# A nanobody against an Arthrobacter YlxR domain protein

The starting design is a nanobody that lies across a YlxR domain-containing protein from an unclassified Arthrobacter, chiefly using CDR2 and CDR3.

Target: MAAQDSSAHAELTLPNPAVRTCIGCRKATARDQLIRLVRSTNGTGETVALVDVQARMPGRGAWLHPGLECWRLAIKRRAIGRALPGVTNVHAVELFAEEGLPTQA

Starting nanobody: QVQLQESGGGLVQPGGSLRLSCAASGLTRGIYIMSWYRQAPGKERELVATTYLSSPATQYADSVKGRFTISRDNAKNTVSLQMNSLKPEDTAVYYCNLLDVRNGIVEEYWGQGTQVTVSS

Predicted complex (target, then binder):
């Protein structure tokens, strides 16, 4: 929870129910600056992670900064399955990381 | 440009079935998420079912699980909603929704809606 020396901001010092922790980098951030993932099922009964672009889907959410580094870390470290128990398929998240995230020039 | 055409609404008795369809045109390369929403009189619009065109994943509102099935025909870029065991509380205007997501930009498209009325 302590601010990291290299770019931390103090917004977390106030209780704010609209703050979530990015599952990639583990930093607490305003919810409107994060992309939501949710758990669902596919047509074969597999438990999957989906990207909830507008934060409208029901259920427990996991949250990521809209940058490839946080998504790559979450996928590599299997943080999605820890945050959304039972998820065994992250294919939709991987596709989103390839095409849906902002690109940095 | 993306256009959505909905069809299949109507009046049915409780326990009946309807099949809604939404045909999308003007799609190019990208991530497309298609959903059905509904809005009953005096209520907020709510998500009913969602599917990804690029991945075989679906999600349903709890109130329709087991009764409604969303399906895709990727050759025609069409999403259908099979509604079985209809109840009066399913009465609403049903809207097709498409999200076109590219490089962090989200464009949202809506159909004009189709009325579903479940009444004895």
């Amino acid at each position: 929870m302590a601010a990291q020396d290299s770019s931390a901001h103090a917004e977390l010092t106030l209780p704010n129910p609209a703050v979530r922790t990015c599952i990639g980098c583990r930093k607490a951030t305003a919810r409107d600056q994060l992309i939501r993932l949710v758990r669902s099922t596919n047509g074969t009964g597999e438990t999957v992670a989906l990207v909830d672009v507008q934060a409208r889907m029901p259920g427990r959410g996991a949250w990521l900064h809209p940058g490839l580094e946080c998504w790559r870390l979450a996928i590599k470290r299997r943080a999605i399955g820890r945050a959304l128990p039972g998820v065994t398929n992250v294919h939709a998240v991987e596709l989103f990381a390839e095409e849906g995230l902002p690109t940095q020039a | 440009q993306v256009q959505l055409q909905e069809s299949g609404g109507g009046l049915v008795q409780p326990g009946g079935s309807l099949r809604l369809s939404c045909a999308a045109s003007g799609l190019t390369r990208g991530i497309y998420i298609m959903s059905w929403y509904r809005q009953a009189p005096g209520k907020e619009r709510e998500l009913v079912a969602t599917t990804y065109l690029s991945s075989p994943a679906t999600q349903y509102a709890d109130s329709v699980k087991g009764r409604f099935t969303i399906s895709r025909d990727n050759a025609k870029n069409t999403v259908s909603l099979q509604m079985n065991s209809l109840k009066p509380e399913d009465t609403a205007v049903y809207y097709c929704n498409l999200l076109d997501v590219r490089n962090g930009i989200v464009e949202e498209y809506w159909g004009q809606g189709t009325q579903v009325t479940v009444s004895s």

Numbering is sequential along each chain. CDR2 meets the target's strands at Ser40, Thr41 and Leu50. CDR1 and CDR3 reach the target helix bearing Phe96, Glu99 and Gly100, while CDR3 and the framework cover the target's Val53–Met57 loop. All structures and binding effects here are computed, not measured. Each step modifies the parent, the best design so far.

## Step 1: Ile31Trp/Ile33Val/Ser55Tyr

Ile31 rests against target Phe96 and Glu99, Ile33 grazes target Val51 and Val53, and Ser55 grazes target Ala92. The computation gives weaker binding, with no reliable pose. Two new aromatic rings may crowd the helix.

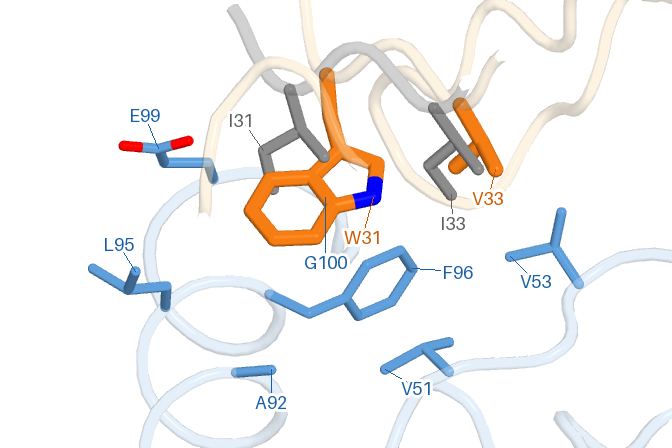
Ile31Trp and Ile33Val near target Val51, Val53, Phe96 and Glu99, with old side chains gray, new ones orange and target residues blue. Only one of the repeated predictions is pictured each time, with dashes for its possible hydrogen bonds; the discussion ignores those that don't recur across predictions.

## Step 2: Thr58Met/Leu99Val/Gly104Pro

Thr58 hydrogen-bonds through its backbone to target Ser40 and Thr41, as Gly104 does to target Gly100; Leu99 contacts target Gln54. We can expect weaker binding, and the placement is uncertain. Proline restricts the backbone and lacks an amide hydrogen, so it may disrupt the Gly100 pairing.

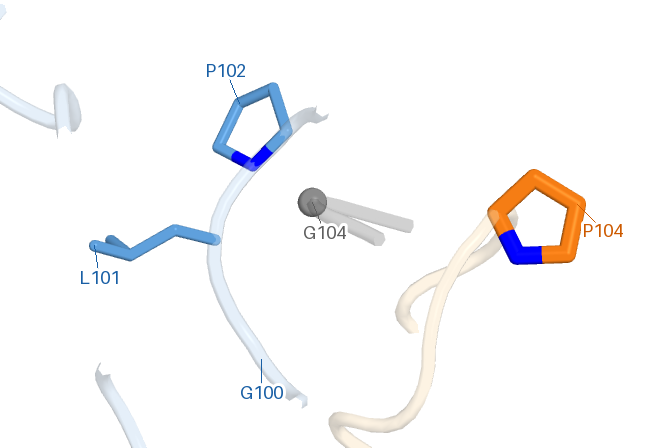
Gly104Pro, overlaid on the parent's pose, beside target Gly100, Leu101 and Pro102.

## Step 3: Ser54Phe

Ser54 only brushes target Leu95. The predicted binding is unchanged, and the parent stays. Phenylalanine makes equally little contact, so the ring apparently finds nothing to bury itself against.

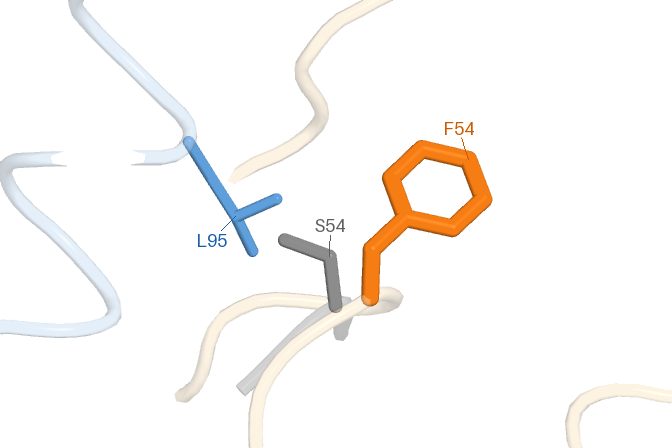
Ser54Phe beside target Leu95.

## Step 4: Thr58Pro/Val101Leu/Gly104Phe

Thr58 and Gly104 make their backbone bonds, and Val101 lies against target Phe96 and Gly100. By the model's reckoning this is a weaker binder, without a dependable pose. Proline could disturb the strand pairing, or the larger side chains could crowd CDR3.

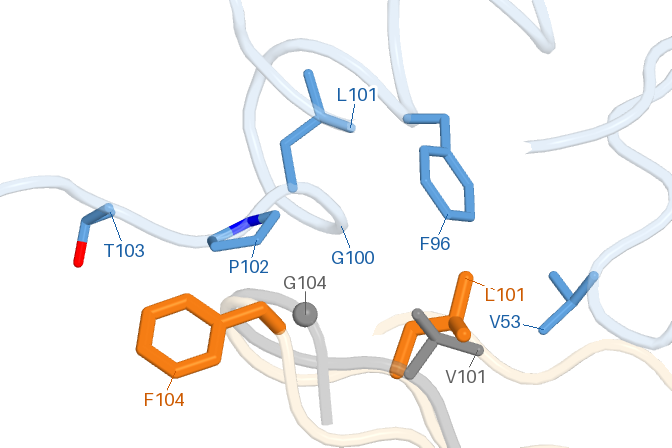
Val101Leu and Gly104Phe, overlaid on the parent's pose, near target Val53, Phe96 and Gly100.

## Step 5: Ser55His/Leu99Asn/Gly104Arg

Ser55 skims target Ala92, Leu99 meets target Gln54, and Gly104 pairs with target Gly100. Computed binding weakens, and no pose is trustworthy. Every replacement of Gly104 has fared this way, suggesting a need for glycine, though other substitutions always accompany it.

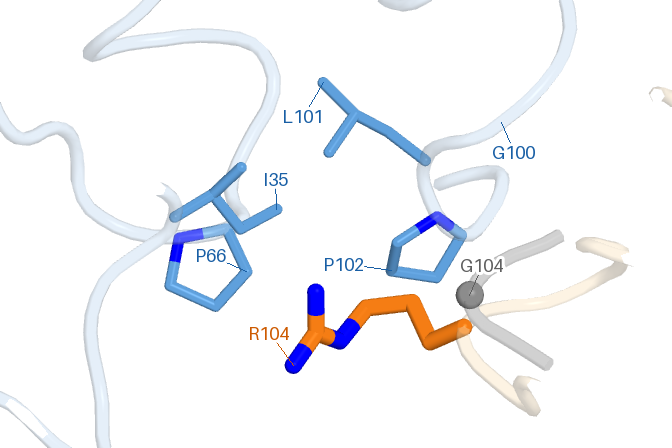
Gly104Arg near target Gly100, Leu101 and Pro102.

## Step 6: Arg102Asp/Asn103Ile

Arg102 lightly touches target Glu99 and Gly100, and Asn103 shares a backbone hydrogen bond with that glutamate. There is reason to expect weaker binding, again with uncertain placement. Aspartate may be repelled by the glutamate, although isoleucine could also be responsible.

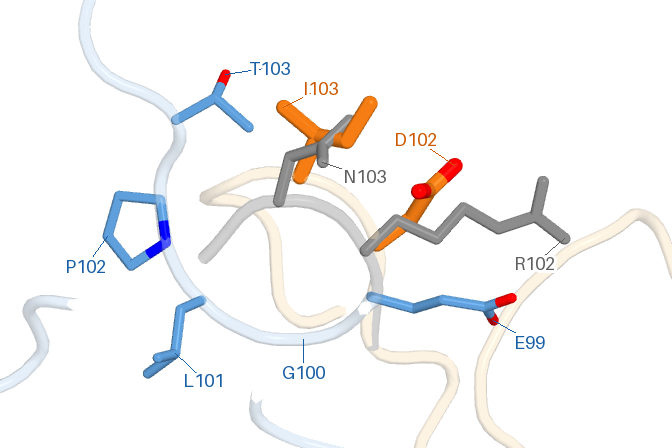
Arg102Asp and Asn103Ile, overlaid on the parent's pose, near target Glu99, Gly100 and Thr103.

## Step 7: Gly30Thr/Ser55Val/Asn103Arg

Gly30 and Ser55 graze target Glu99 and Ala92 respectively, and Asn103 has its backbone bond to target Glu99. Predicted binding improves, and this becomes the parent.

Thr30 now meets target Glu99, Val55 sits against target His91 and Ala92, and Arg103 keeps the backbone bond while reaching target Thr103. Gln59 adds target Pro58, and Val101 trades target Gly100 for Val53. Better nonpolar packing and a positive charge near an acidic helix are both plausible contributors.

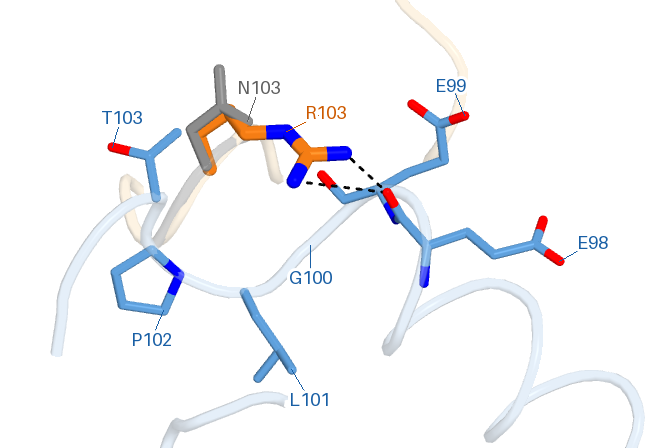
Asn103Arg near target Glu98, Glu99 and Thr103.

## Step 8: Arg103Phe

Arg103 bonds to the backbone of target Glu99 and leans on target Thr103. The model makes this variant a weaker binder. Phenylalanine keeps both interactions and adds packing against the glutamate, but Gln59 loses target Pro58 and Val101 loses target Val53. Arginine's charge probably suits target Glu98 and Glu99, even without a modelled salt bridge.

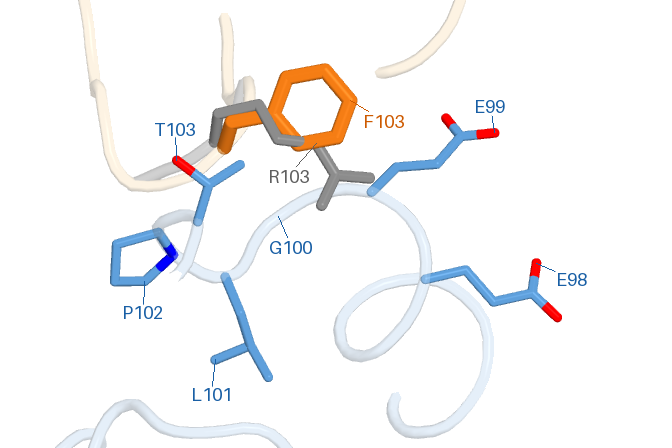
Arg103Phe near target Glu98, Glu99 and Thr103.

## Step 9: Ser54Asn

Ser54 makes marginal contact with target Leu95. Computed binding is weaker. Yet asparagine settles against that leucine, Tyr52 gains packing with target Val51, and Val101 regains target Gly100. The contacts do not explain the loss.

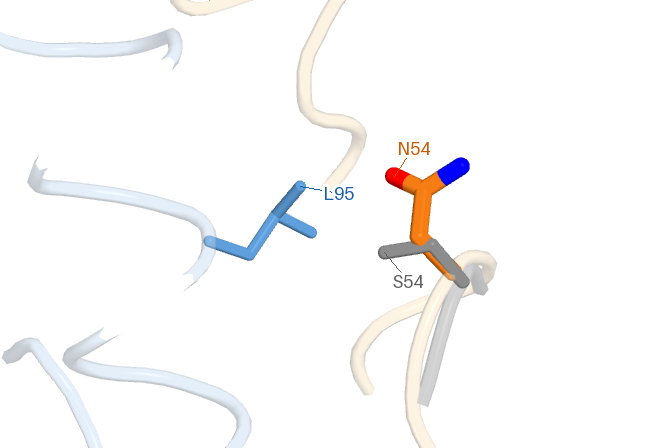
Ser54Asn beside target Leu95.

## Step 10: Pro56Asp

Pro56 sits at the edge of target Asn42 and Gly43. We can expect stronger binding, and the substitution is kept. Asp56 lies against target Asn42 and hydrogen-bonds to the Gly43 backbone, probably giving CDR2 a polar anchor that proline cannot. Val101 recovers target Gly100, while Thr30 and Ala57 lose their packing with target Glu99 and Leu50 respectively.

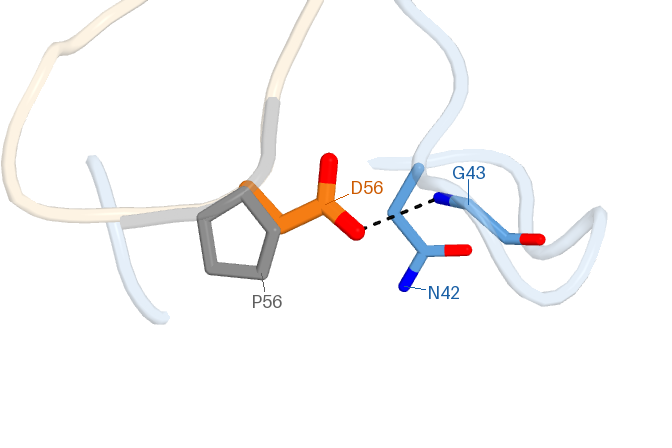
Pro56Asp beside target Asn42 and Gly43.

## Step 11: Thr30Gly/Tyr52Pro

Thr30 now only skims target Leu95 and Glu99, while Tyr52 lies against target Leu50 and Ala92. Predicted binding improves greatly, giving a new parent.

The restored Gly30 has no persistent contact, Pro52 keeps only target Leu50, and Ile31 loses a contact with target Leu95. The gain therefore seems to come from shape: proline may preorganize CDR2, or losing the tyrosine may let it seat better. Neither substitution is tested alone.

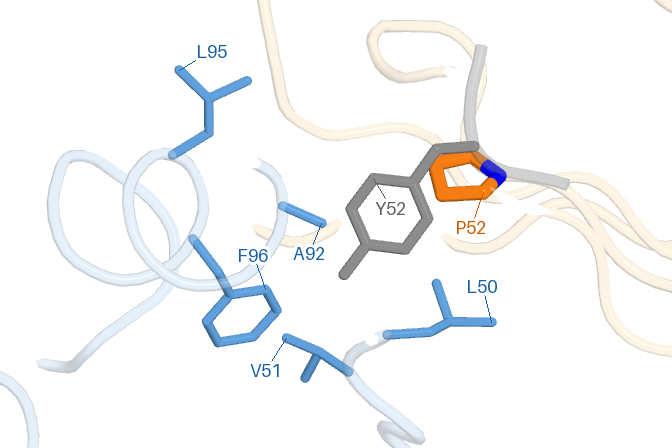
Tyr52Pro near target Leu50, Val51 and Ala92.

## Step 12: Tyr32Asn/Ser54Thr/Leu99Thr

Tyr32 has no lasting target contact, Ser54 brushes target Leu95, and Leu99 rests against target Val53 and Gln54. The model rates the variant about level with the parent, which stays. Asn32 and Thr54 remain peripheral, and Thr99 merely grazes target Gln54.

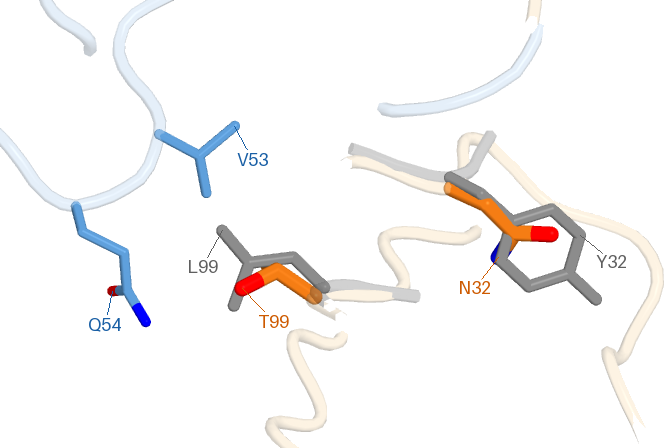
Leu99Thr and Tyr32Asn, shown with target Val53 and Gln54.

## Step 13: Leu99Thr

Leu99, against target Val53 and Gln54, now changes alone. Computed binding is essentially unaltered, and leucine is retained. Threonine gives up most of that contact, so the packing probably contributes little.

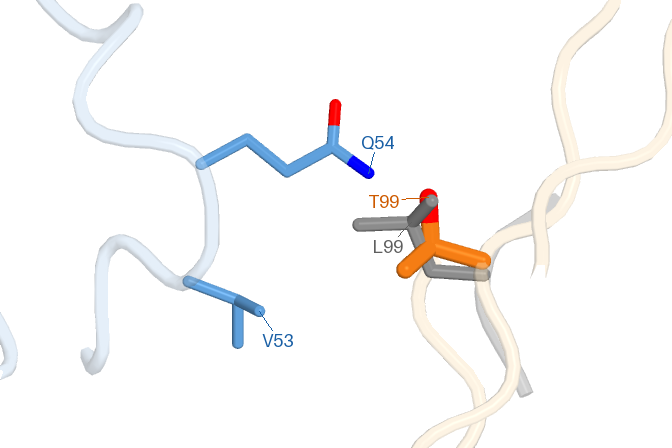
Leu99Thr beside target Val53 and Gln54.

## Step 14: Val55Pro/Leu99Thr

Val55 nestles against target Ala92 and Leu95, and Leu99 against target Val53 and Gln54. We can expect much weaker binding, with no reliable pose. Since Leu99Thr alone is neutral, proline is the likely cause, perhaps by distorting CDR2.

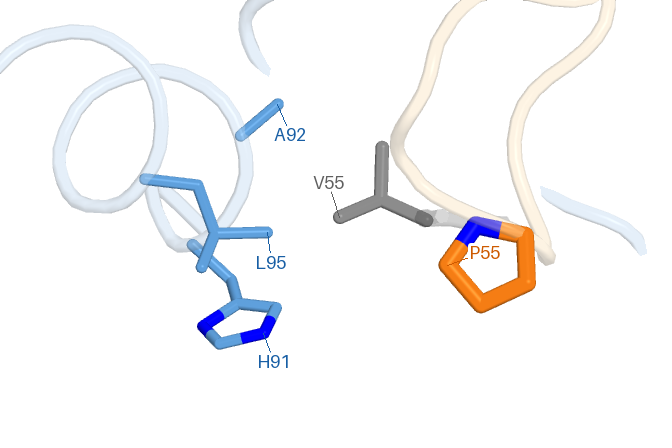
Val55Pro near target His91, Ala92 and Leu95.

## Step 15: Ser54Thr/Val55Pro

Ser54 grazes target Leu95, and Val55 contacts target Ala92 and Leu95. Predicted binding weakens. Thr54 stays marginal, while Pro55 keeps valine's partners and adds target His91, which points to backbone strain more than lost packing.

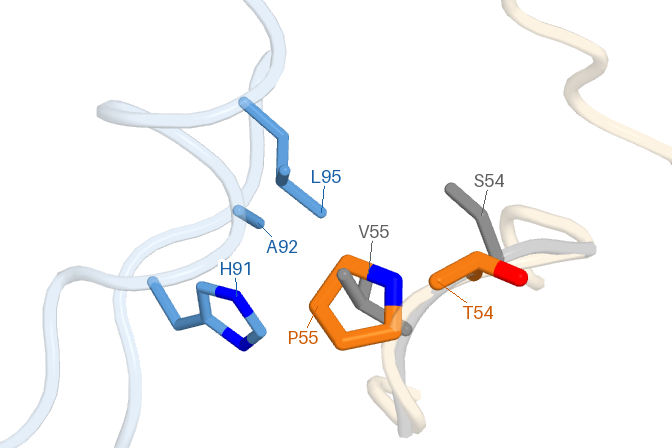
Ser54Thr and Val55Pro near target His91, Ala92 and Leu95.

## Step 16: Ile33Thr/Val55Pro

Ile33 lightly touches target Val51 and Val53, and Val55 sits against target Ala92 and Leu95. By the model's reckoning this is a far weaker binder.

Thr33 has no stable contact, and Pro55 shifts to target Val48, Leu50 and Ala92. Ile31 gains target Leu95 and Ala57 gains target Asn42, but Asp56 loses both its partners and Thr58 loses its backbone pairing with target Thr41. CDR2 appears to have slipped from its anchors, though Ile33Thr may share the blame.

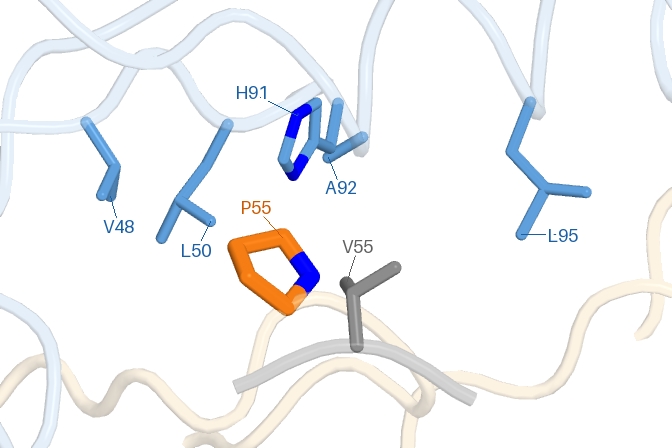
Val55Pro near target Val48, Leu50, Ala92 and Leu95.

## What this target wants

The best design comes from step 11 and carries Tyr52Pro/Ser55Val/Pro56Asp/Asn103Arg. Its interface is confidently modelled, and it is predicted to bind far better than the starting nanobody.

Final nanobody: QVQLQESGGGLVQPGGSLRLSCAASGLTRGIYIMSWYRQAPGKERELVATTPLSVDATQYADSVKGRFTISRDNAKNTVSLQMNSLKPEDTAVYYCNLLDVRRGIVEEYWGQGTQVTVSS

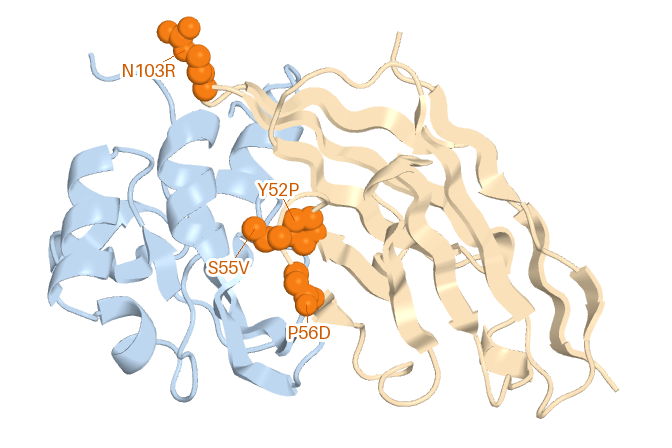
The final complex, with the target pale blue, the nanobody pale orange and side chains that differ from the start as orange spheres.

In CDR2, the predictions favor compact nonpolar residues beside polar anchors: Pro52 on target Leu50, Val55 on target Ala92 and Leu95, Asp56 bonded to target Gly43, and Thr58 paired with target Ser40 and Thr41. Of these, only the aspartate's benefit is isolated.

At the target helix, they favor keeping aliphatic Ile31 and Val101 against Phe96, with Arg103 and Gly104 bonded to the backbone of target Glu99 and Gly100. Leu47, Thr50 and Gln59 cover target Met57 throughout, and Val106 and Glu108 meet target Val53 and Gln54.

The nanobody tolerates threonine at 99 and phenylalanine at 54, without predicted gain. The predictions argue against asparagine at 54 and phenylalanine at 103 and, from combined substitutions, against proline at 55 or replacing Gly104. Well-seated loops appear to matter more than added contacts.